# Substitutions in a nanobody against an Acinetobacter DUF6984 protein

The starting design was a 121-residue nanobody whose three binding loops, CDR1 to CDR3, lay across strands and neighboring loops of a DUF6984 domain-containing protein from Acinetobacter. All structures and binding outcomes here were predicted from modeled interfaces, not measured.

Target sequence: MKLLTIDEIFIIKSLIEISQIKINIPVALDKCYSIPMNDGGMGSFKIIYPEEICSDFGELTTTGTQIDYSDHGKYVNIALFIDRNFIPREIDSFVGDSSSLTEPFKIENIKKIYLI

Starting design: DVQLVESGGGLVQAGGSLRLSCAASGFTINLYYMYWGRQAPGKGREWVSFIRPYSGYTAYASSVKGRFTISRDNAKNTLYLQMNNLKPEDTALYYCAKADGGRSPANLASWGQGTQVTVSS

Numbering is sequential along each chain, not by an antibody scheme. In CDR1, Tyr32 and Tyr33 hydrogen-bonded to target Glu59 and Asp92, respectively. In CDR2, Phe50, Arg52 and Tyr57 gathered around target Phe94. In CDR3, Lys98 formed a salt bridge with target Glu59, and Arg103 rested against target Asp39, Met42 and Phe94. Each trial modified the best design so far, called the baseline.

## 1. Y57F and G102D

With Y57F and G102D in place, predicted binding was weaker than for the baseline, which was retained. Binder Tyr57 had rested on target Asn77 and Phe94, and the Gly102 backbone had hydrogen-bonded to target Glu90. The variant could not be placed reliably, so repulsion between the new aspartate and that glutamate was only a possibility.

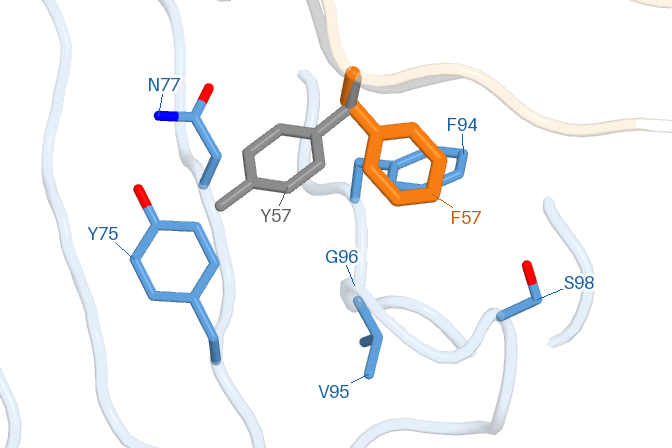
Y57F overlaid on the earlier pose near target Asn77 and Phe94, with the old side chain gray, the new one orange and target residues blue. In every panel, a dashed line is a polar contact in that particular model; the text goes by what most predictions agree on, which may be fewer bonds.

## 2. S55I and R103K

The modeled complex suggested that S55I and R103K tightened binding greatly, and the variant became the baseline. In CDR2, Ile55 packed against target Asn77, which serine had only grazed. Binder Lys103 kept arginine's packing while adding salt bridges to target Asp39 and Asp92 and hydrogen bonds to target Ser44 and the Ser93 backbone. Its compact charged tip probably suited this acidic site, although neither substitution was tested alone. Binder Asn107 also gained a hydrogen bond to target Glu90.

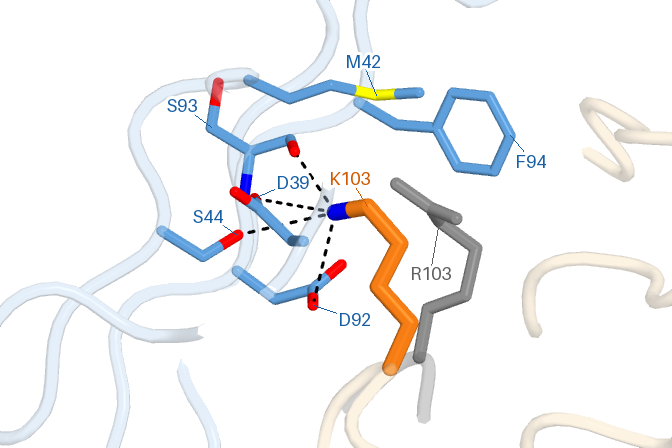
R103K among target Asp39, Ser44, Asp92 and Ser93.

## 3. K103S and L108I

Introducing K103S and L108I was predicted to lower binding sharply, and neither was kept. Binder Ser103, short and uncharged, lost lysine's salt bridges and packing, holding only the backbone hydrogen bond to target Asp92. This was the likelier cause, since binder position 108 made no lasting contact with either side chain.

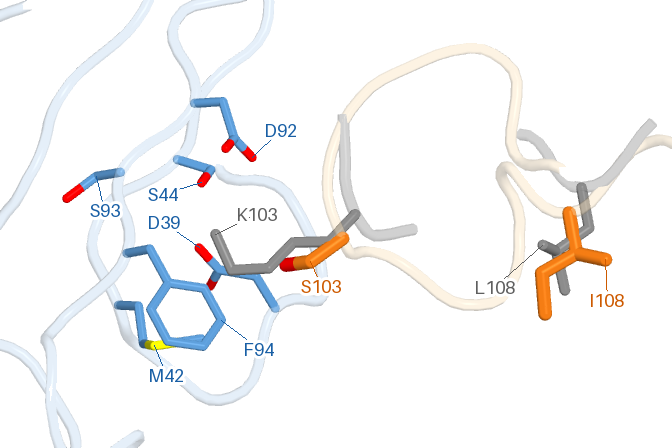
K103S and L108I, shown with target Asp39, Met42 and Asp92.

## 4. Y32L and K103W

When Y32L and K103W were introduced, predicted binding was greatly weakened, and the baseline stood. No dependable binding arrangement emerged. Leucine lacked the hydroxyl with which binder Tyr32 could bond to target Glu59, and a bulky, neutral tryptophan could not replace the salt bridges of binder Lys103. Either loss may have mattered.

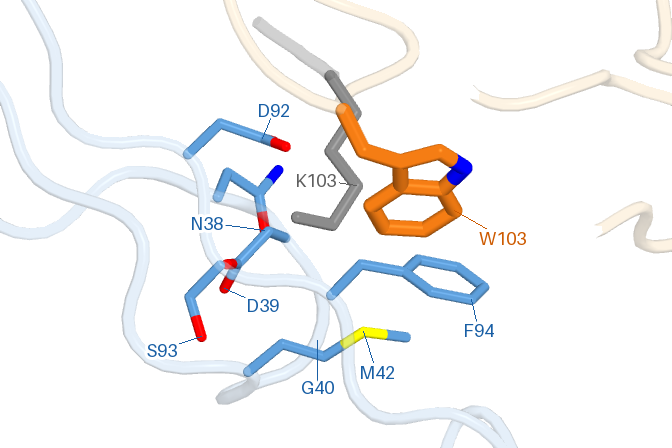
K103W near target Asp39, Met42, Asp92 and Phe94.

## 5. R52Q and D100N

R52Q and D100N seemed inconsequential for predicted binding and were not adopted. Binder Gln52 gave up arginine's salt bridge to target Asp92 but still hydrogen-bonded to target Asn77 and touched Phe94. In CDR3, Asn100 removed a negative charge beside target Glu59. The loss and the relief may have canceled, or both may have been small.

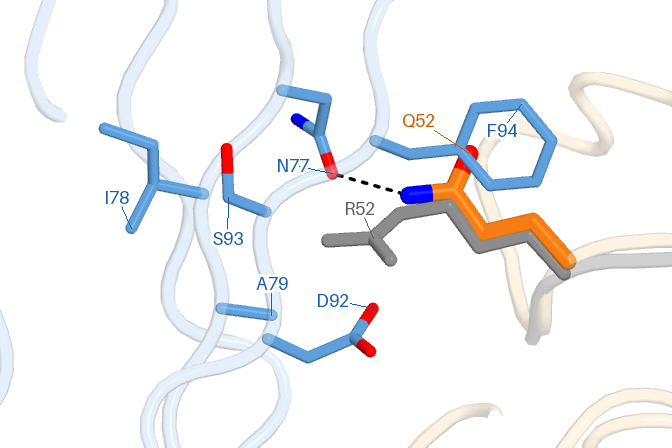
R52Q beside target Asn77, Asp92 and Phe94.

## 6. R52Q and Y57G

Carrying R52Q and Y57G, the modeled complex appeared more stable, and it became the baseline. Binder Gln52 again contacted target Asn77 and Phe94, while Gly57 surrendered nearly all of tyrosine's packing. Binder Ile55 shifted from target Asn77 to Gln66 and Ile116, and binder Pro105 met target Asn38. Two smaller residues may have let CDR2 settle differently, though their separate contributions were unresolved.

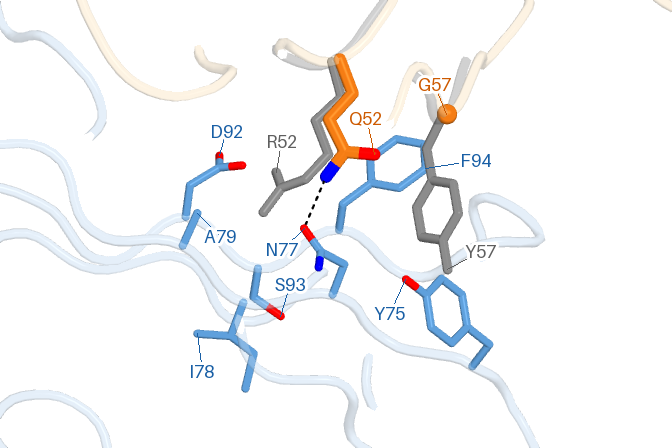
R52Q and Y57G near target Tyr75, Asn77, Asp92 and Phe94.

## 7. Q52R and D100N

With Q52R and D100N in place, computed binding was far weaker, and both were discarded. Binder Arg52 regained its salt bridge to target Asp92, but binder Ile55 left target Gln66 for Asn77, and binder Asn100 lacked the backbone hydrogen bond to target Leu60. The restored charge pair apparently did not offset these changes.

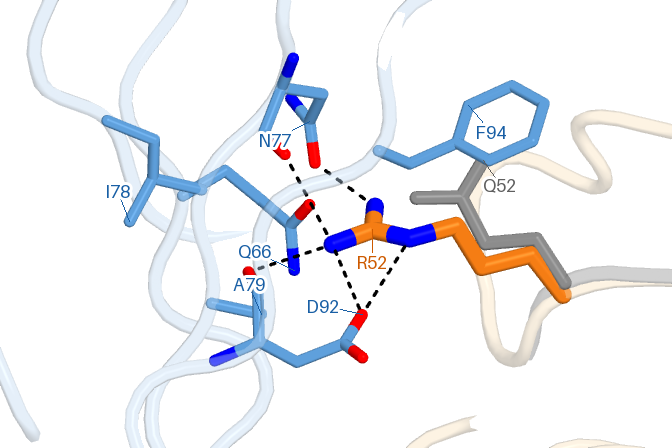
Q52R with target Gln66, Asn77 and Asp92.

## 8. P53L and G102M

Modeling suggested that P53L and G102M loosened binding greatly, so the baseline remained. Binder Pro53 had only brushed target Phe81, and the variant had no trustworthy placement. Losing proline may have reshaped CDR2, or methionine may have crowded the spot where binder Gly102 approached target Glu90.

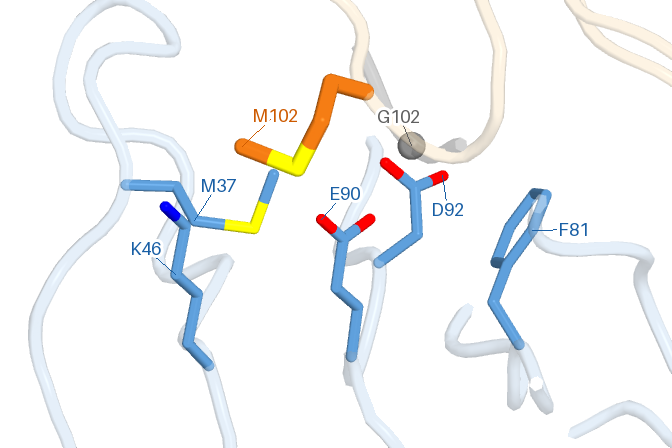
G102M overlaid on the earlier pose near target Met37, Phe81 and Glu90.

## 9. Y32A and A59S

Introducing Y32A and A59S lowered predicted binding, and neither was carried forward. In CDR2, Ser59 gained a hydrogen bond to target Ser98. In CDR1, Ala32 lost tyrosine's hydrogen bond to target Glu59 and its packing against Glu59 and Thr61. One new polar contact probably could not repay the loss of the aromatic side chain.

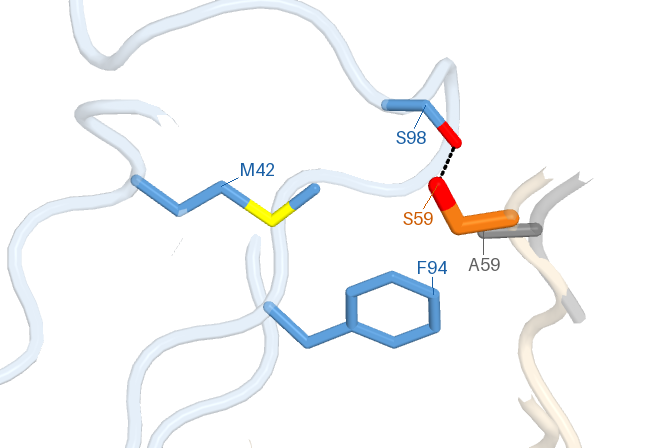
A59S near target Met42, Phe94 and Ser98.

## 10. T58K and K103R

When T58K and K103R entered the baseline, modeled binding was much weakened, and the pair was dropped. Position 58 in CDR2 stayed at the fringe of the interface. Binder Arg103 kept a salt bridge to target Asp39 but lost the one to Asp92, along with hydrogen bonds to target Ser44 and Ser93. Positive charge alone therefore seemed insufficient without lysine's shape.

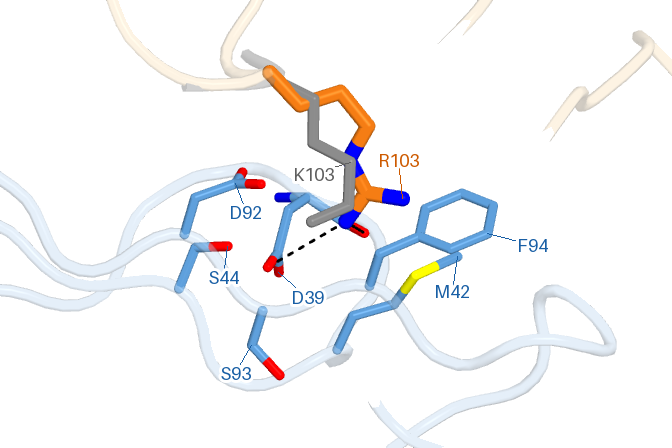
K103R among target Asp39, Ser44, Asp92 and Ser93.

## 11. G57A and G101S

G57A and G101S seemed highly unfavorable to predicted binding, and the baseline was kept. Both binder glycines had made only glancing contacts, Gly57 with target Phe94 and Gly101 with target Leu60, Phe81 and Glu90. The variant's position was uncertain, and the contacts did not explain the loss.

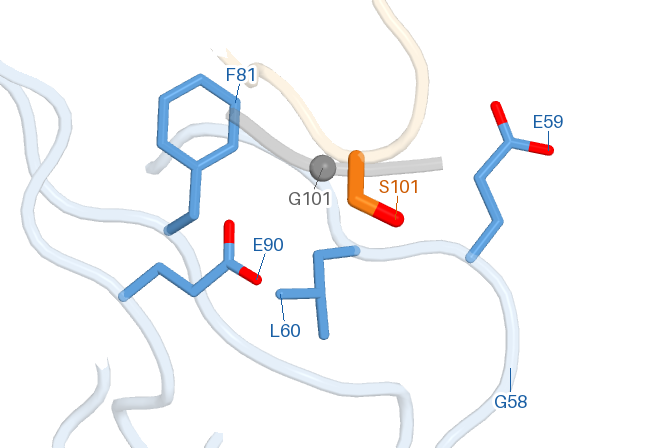
G101S near target Leu60, Phe81 and Glu90.

## 12. Q52F and G57V

Carrying Q52F and G57V, the complex was predicted to be far less stable, and the variant was set aside. It found no convincing fit. Phenylalanine could not reproduce the hydrogen bond from binder Gln52 to target Asn77, and the branched valine may have constrained CDR2.

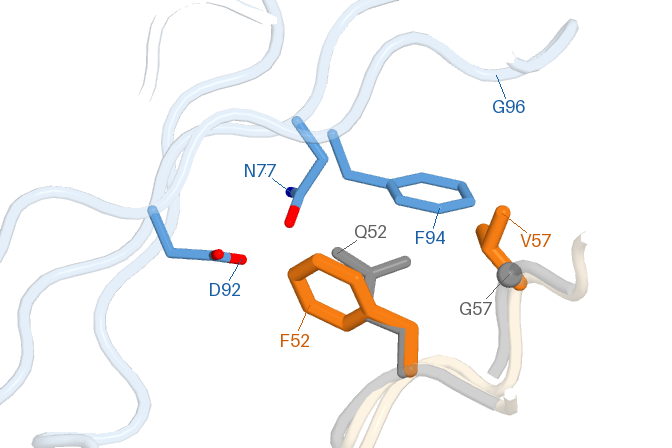
Q52F and G57V overlaid on the earlier pose near target Asn77 and Phe94.

## 13. G57R and G102F

With G57R and G102F in place, predicted binding was much weaker, leaving the baseline unchanged. Large side chains replaced binder glycines lying near target Phe94 and Glu90, respectively. Crowding was plausible, but the model was too uncertain to show new contacts.

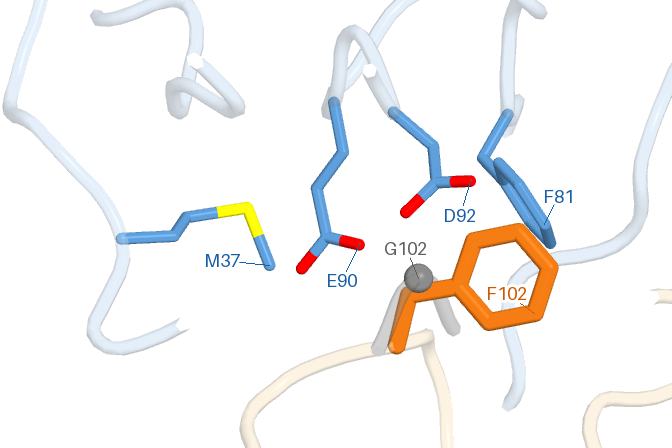
G102F overlaid on the earlier pose near target Met37, Phe81 and Glu90.

## 14. T58M and D100L

The modeled complex suggested that T58M and D100L loosened binding, and neither was retained. Binder Met58 remained peripheral. Binder Leu100 removed the like charge beside target Glu59 while preserving the packing there and the backbone bond to target Leu60. These contacts did not account for the decline.

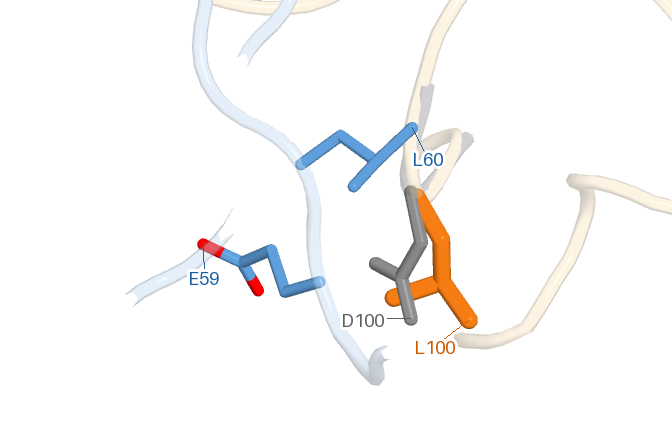
D100L beside target Glu59 and Leu60.

## 15. A59K and D100F

Introducing A59K and D100F was predicted to lower binding steeply, so the baseline held. Binder Lys59 leaned on target Ser98, and binder Phe100 kept its contacts with target Glu59 and Leu60. Binder Ile55 lost its packing against target Ile116, but that alone seemed too little to explain the drop.

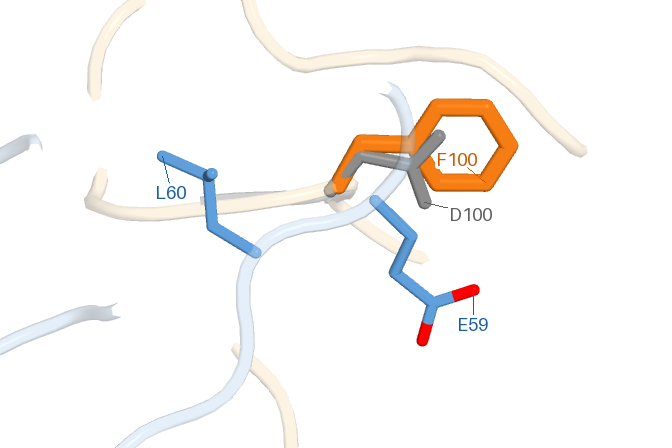
D100F beside target Glu59 and Leu60.

## 16. L31I and D100S

When L31I and D100S were introduced, predicted binding was essentially unchanged, and the baseline stayed. In CDR1, Ile31 skimmed target Thr62 as leucine had. Binder Ser100 shed the negative charge and kept the backbone bond to target Leu60, while binder Ile55 no longer packed against target Ile116. A small polar residue thus appeared tolerable at position 100.

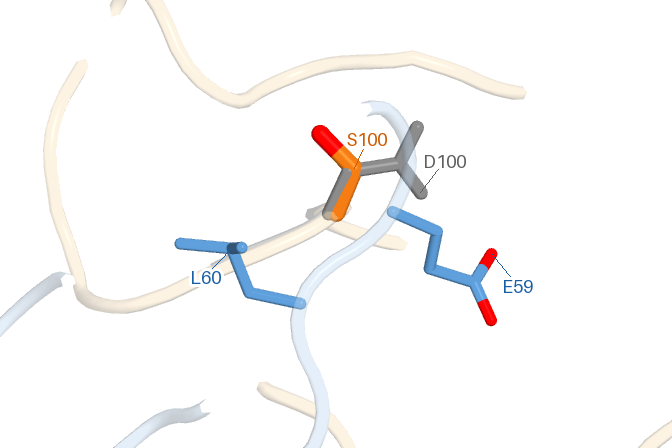
D100S beside target Glu59 and Leu60.

## 17. Y54E and G102R

Y54E and G102R seemed strongly unfavorable to computed binding and were not kept. No reliable complex was obtained. Glutamate removed the CDR2 ring that had covered target Thr62, Gly64 and Ile116. Binder Arg102 offered a charge complementary to target Glu90 but may have been too large to replace glycine.

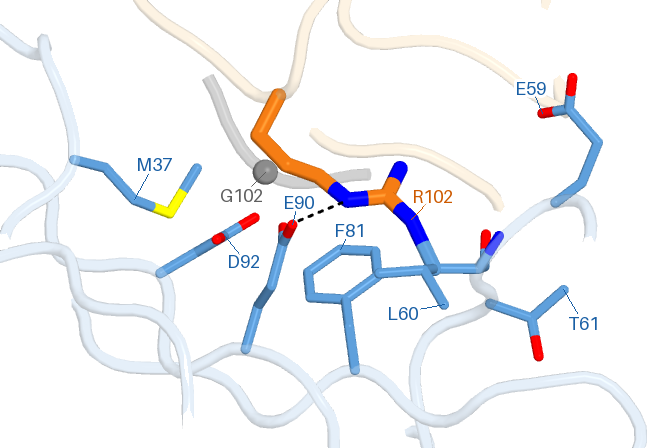
G102R near target Glu59, Phe81, Glu90 and Asp92.

## 18. F50M and N107Y

Carrying F50M and N107Y, the modeled complex appeared far less stable, and the baseline was retained. The binding orientation was unresolved. Methionine may have packed less well than binder Phe50 against target Phe94, and tyrosine may have disrupted the hydrogen bond from Asn107 in CDR3 to target Glu90.

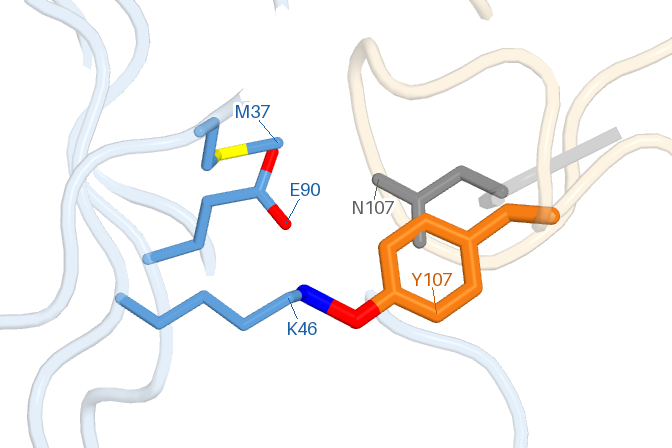
N107Y near target Met37, Lys46 and Glu90.

## Final design and interface preferences

The best design came from trial 6 and carried R52Q, S55I, Y57G and R103K. Its interface was modeled with confidence, and its predicted binding was far stronger than that of the starting design.

Final design: DVQLVESGGGLVQAGGSLRLSCAASGFTINLYYMYWGRQAPGKGREWVSFIQPYIGGTAYASSVKGRFTISRDNAKNTLYLQMNNLKPEDTALYYCAKADGGKSPANLASWGQGTQVTVSS

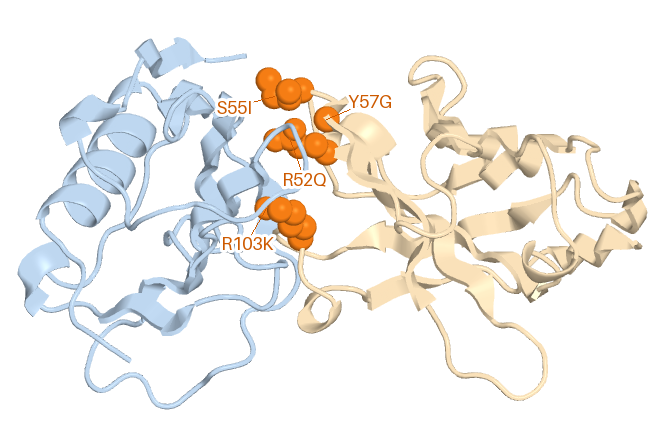
The final complex, with the target pale blue, the binder pale orange and side chains that differ from the start as orange spheres.

The predictions favored lysine at binder position 103, where it bridged target Asp39 and Asp92 and hydrogen-bonded to Ser44 and Ser93. Binder Tyr32 and Lys98 engaged the acidic surface at target Glu59, Tyr33 at target Asp92, and Asn107 and the Gly102 backbone at target Glu90. In CDR2, the favored combination placed aromatic Phe50 on target Phe94, polar Gln52 at target Asn77, and the hydrophobic surfaces of Tyr54 and Ile55 around target Ile116, with glycine at position 57.

Because substitutions came in pairs, preferences at single binder positions remained inferences. Every variant that replaced Lys103, Gly102 or Tyr32 had weaker predicted binding, as did those that replaced Gly57 or put a large hydrophobic residue at position 100. Overall, the predictions favored a well-fitted positive charge, preserved packing by Tyr32, Phe50 and Tyr54, and no added bulk where the CDR3 backbone approached target Glu90.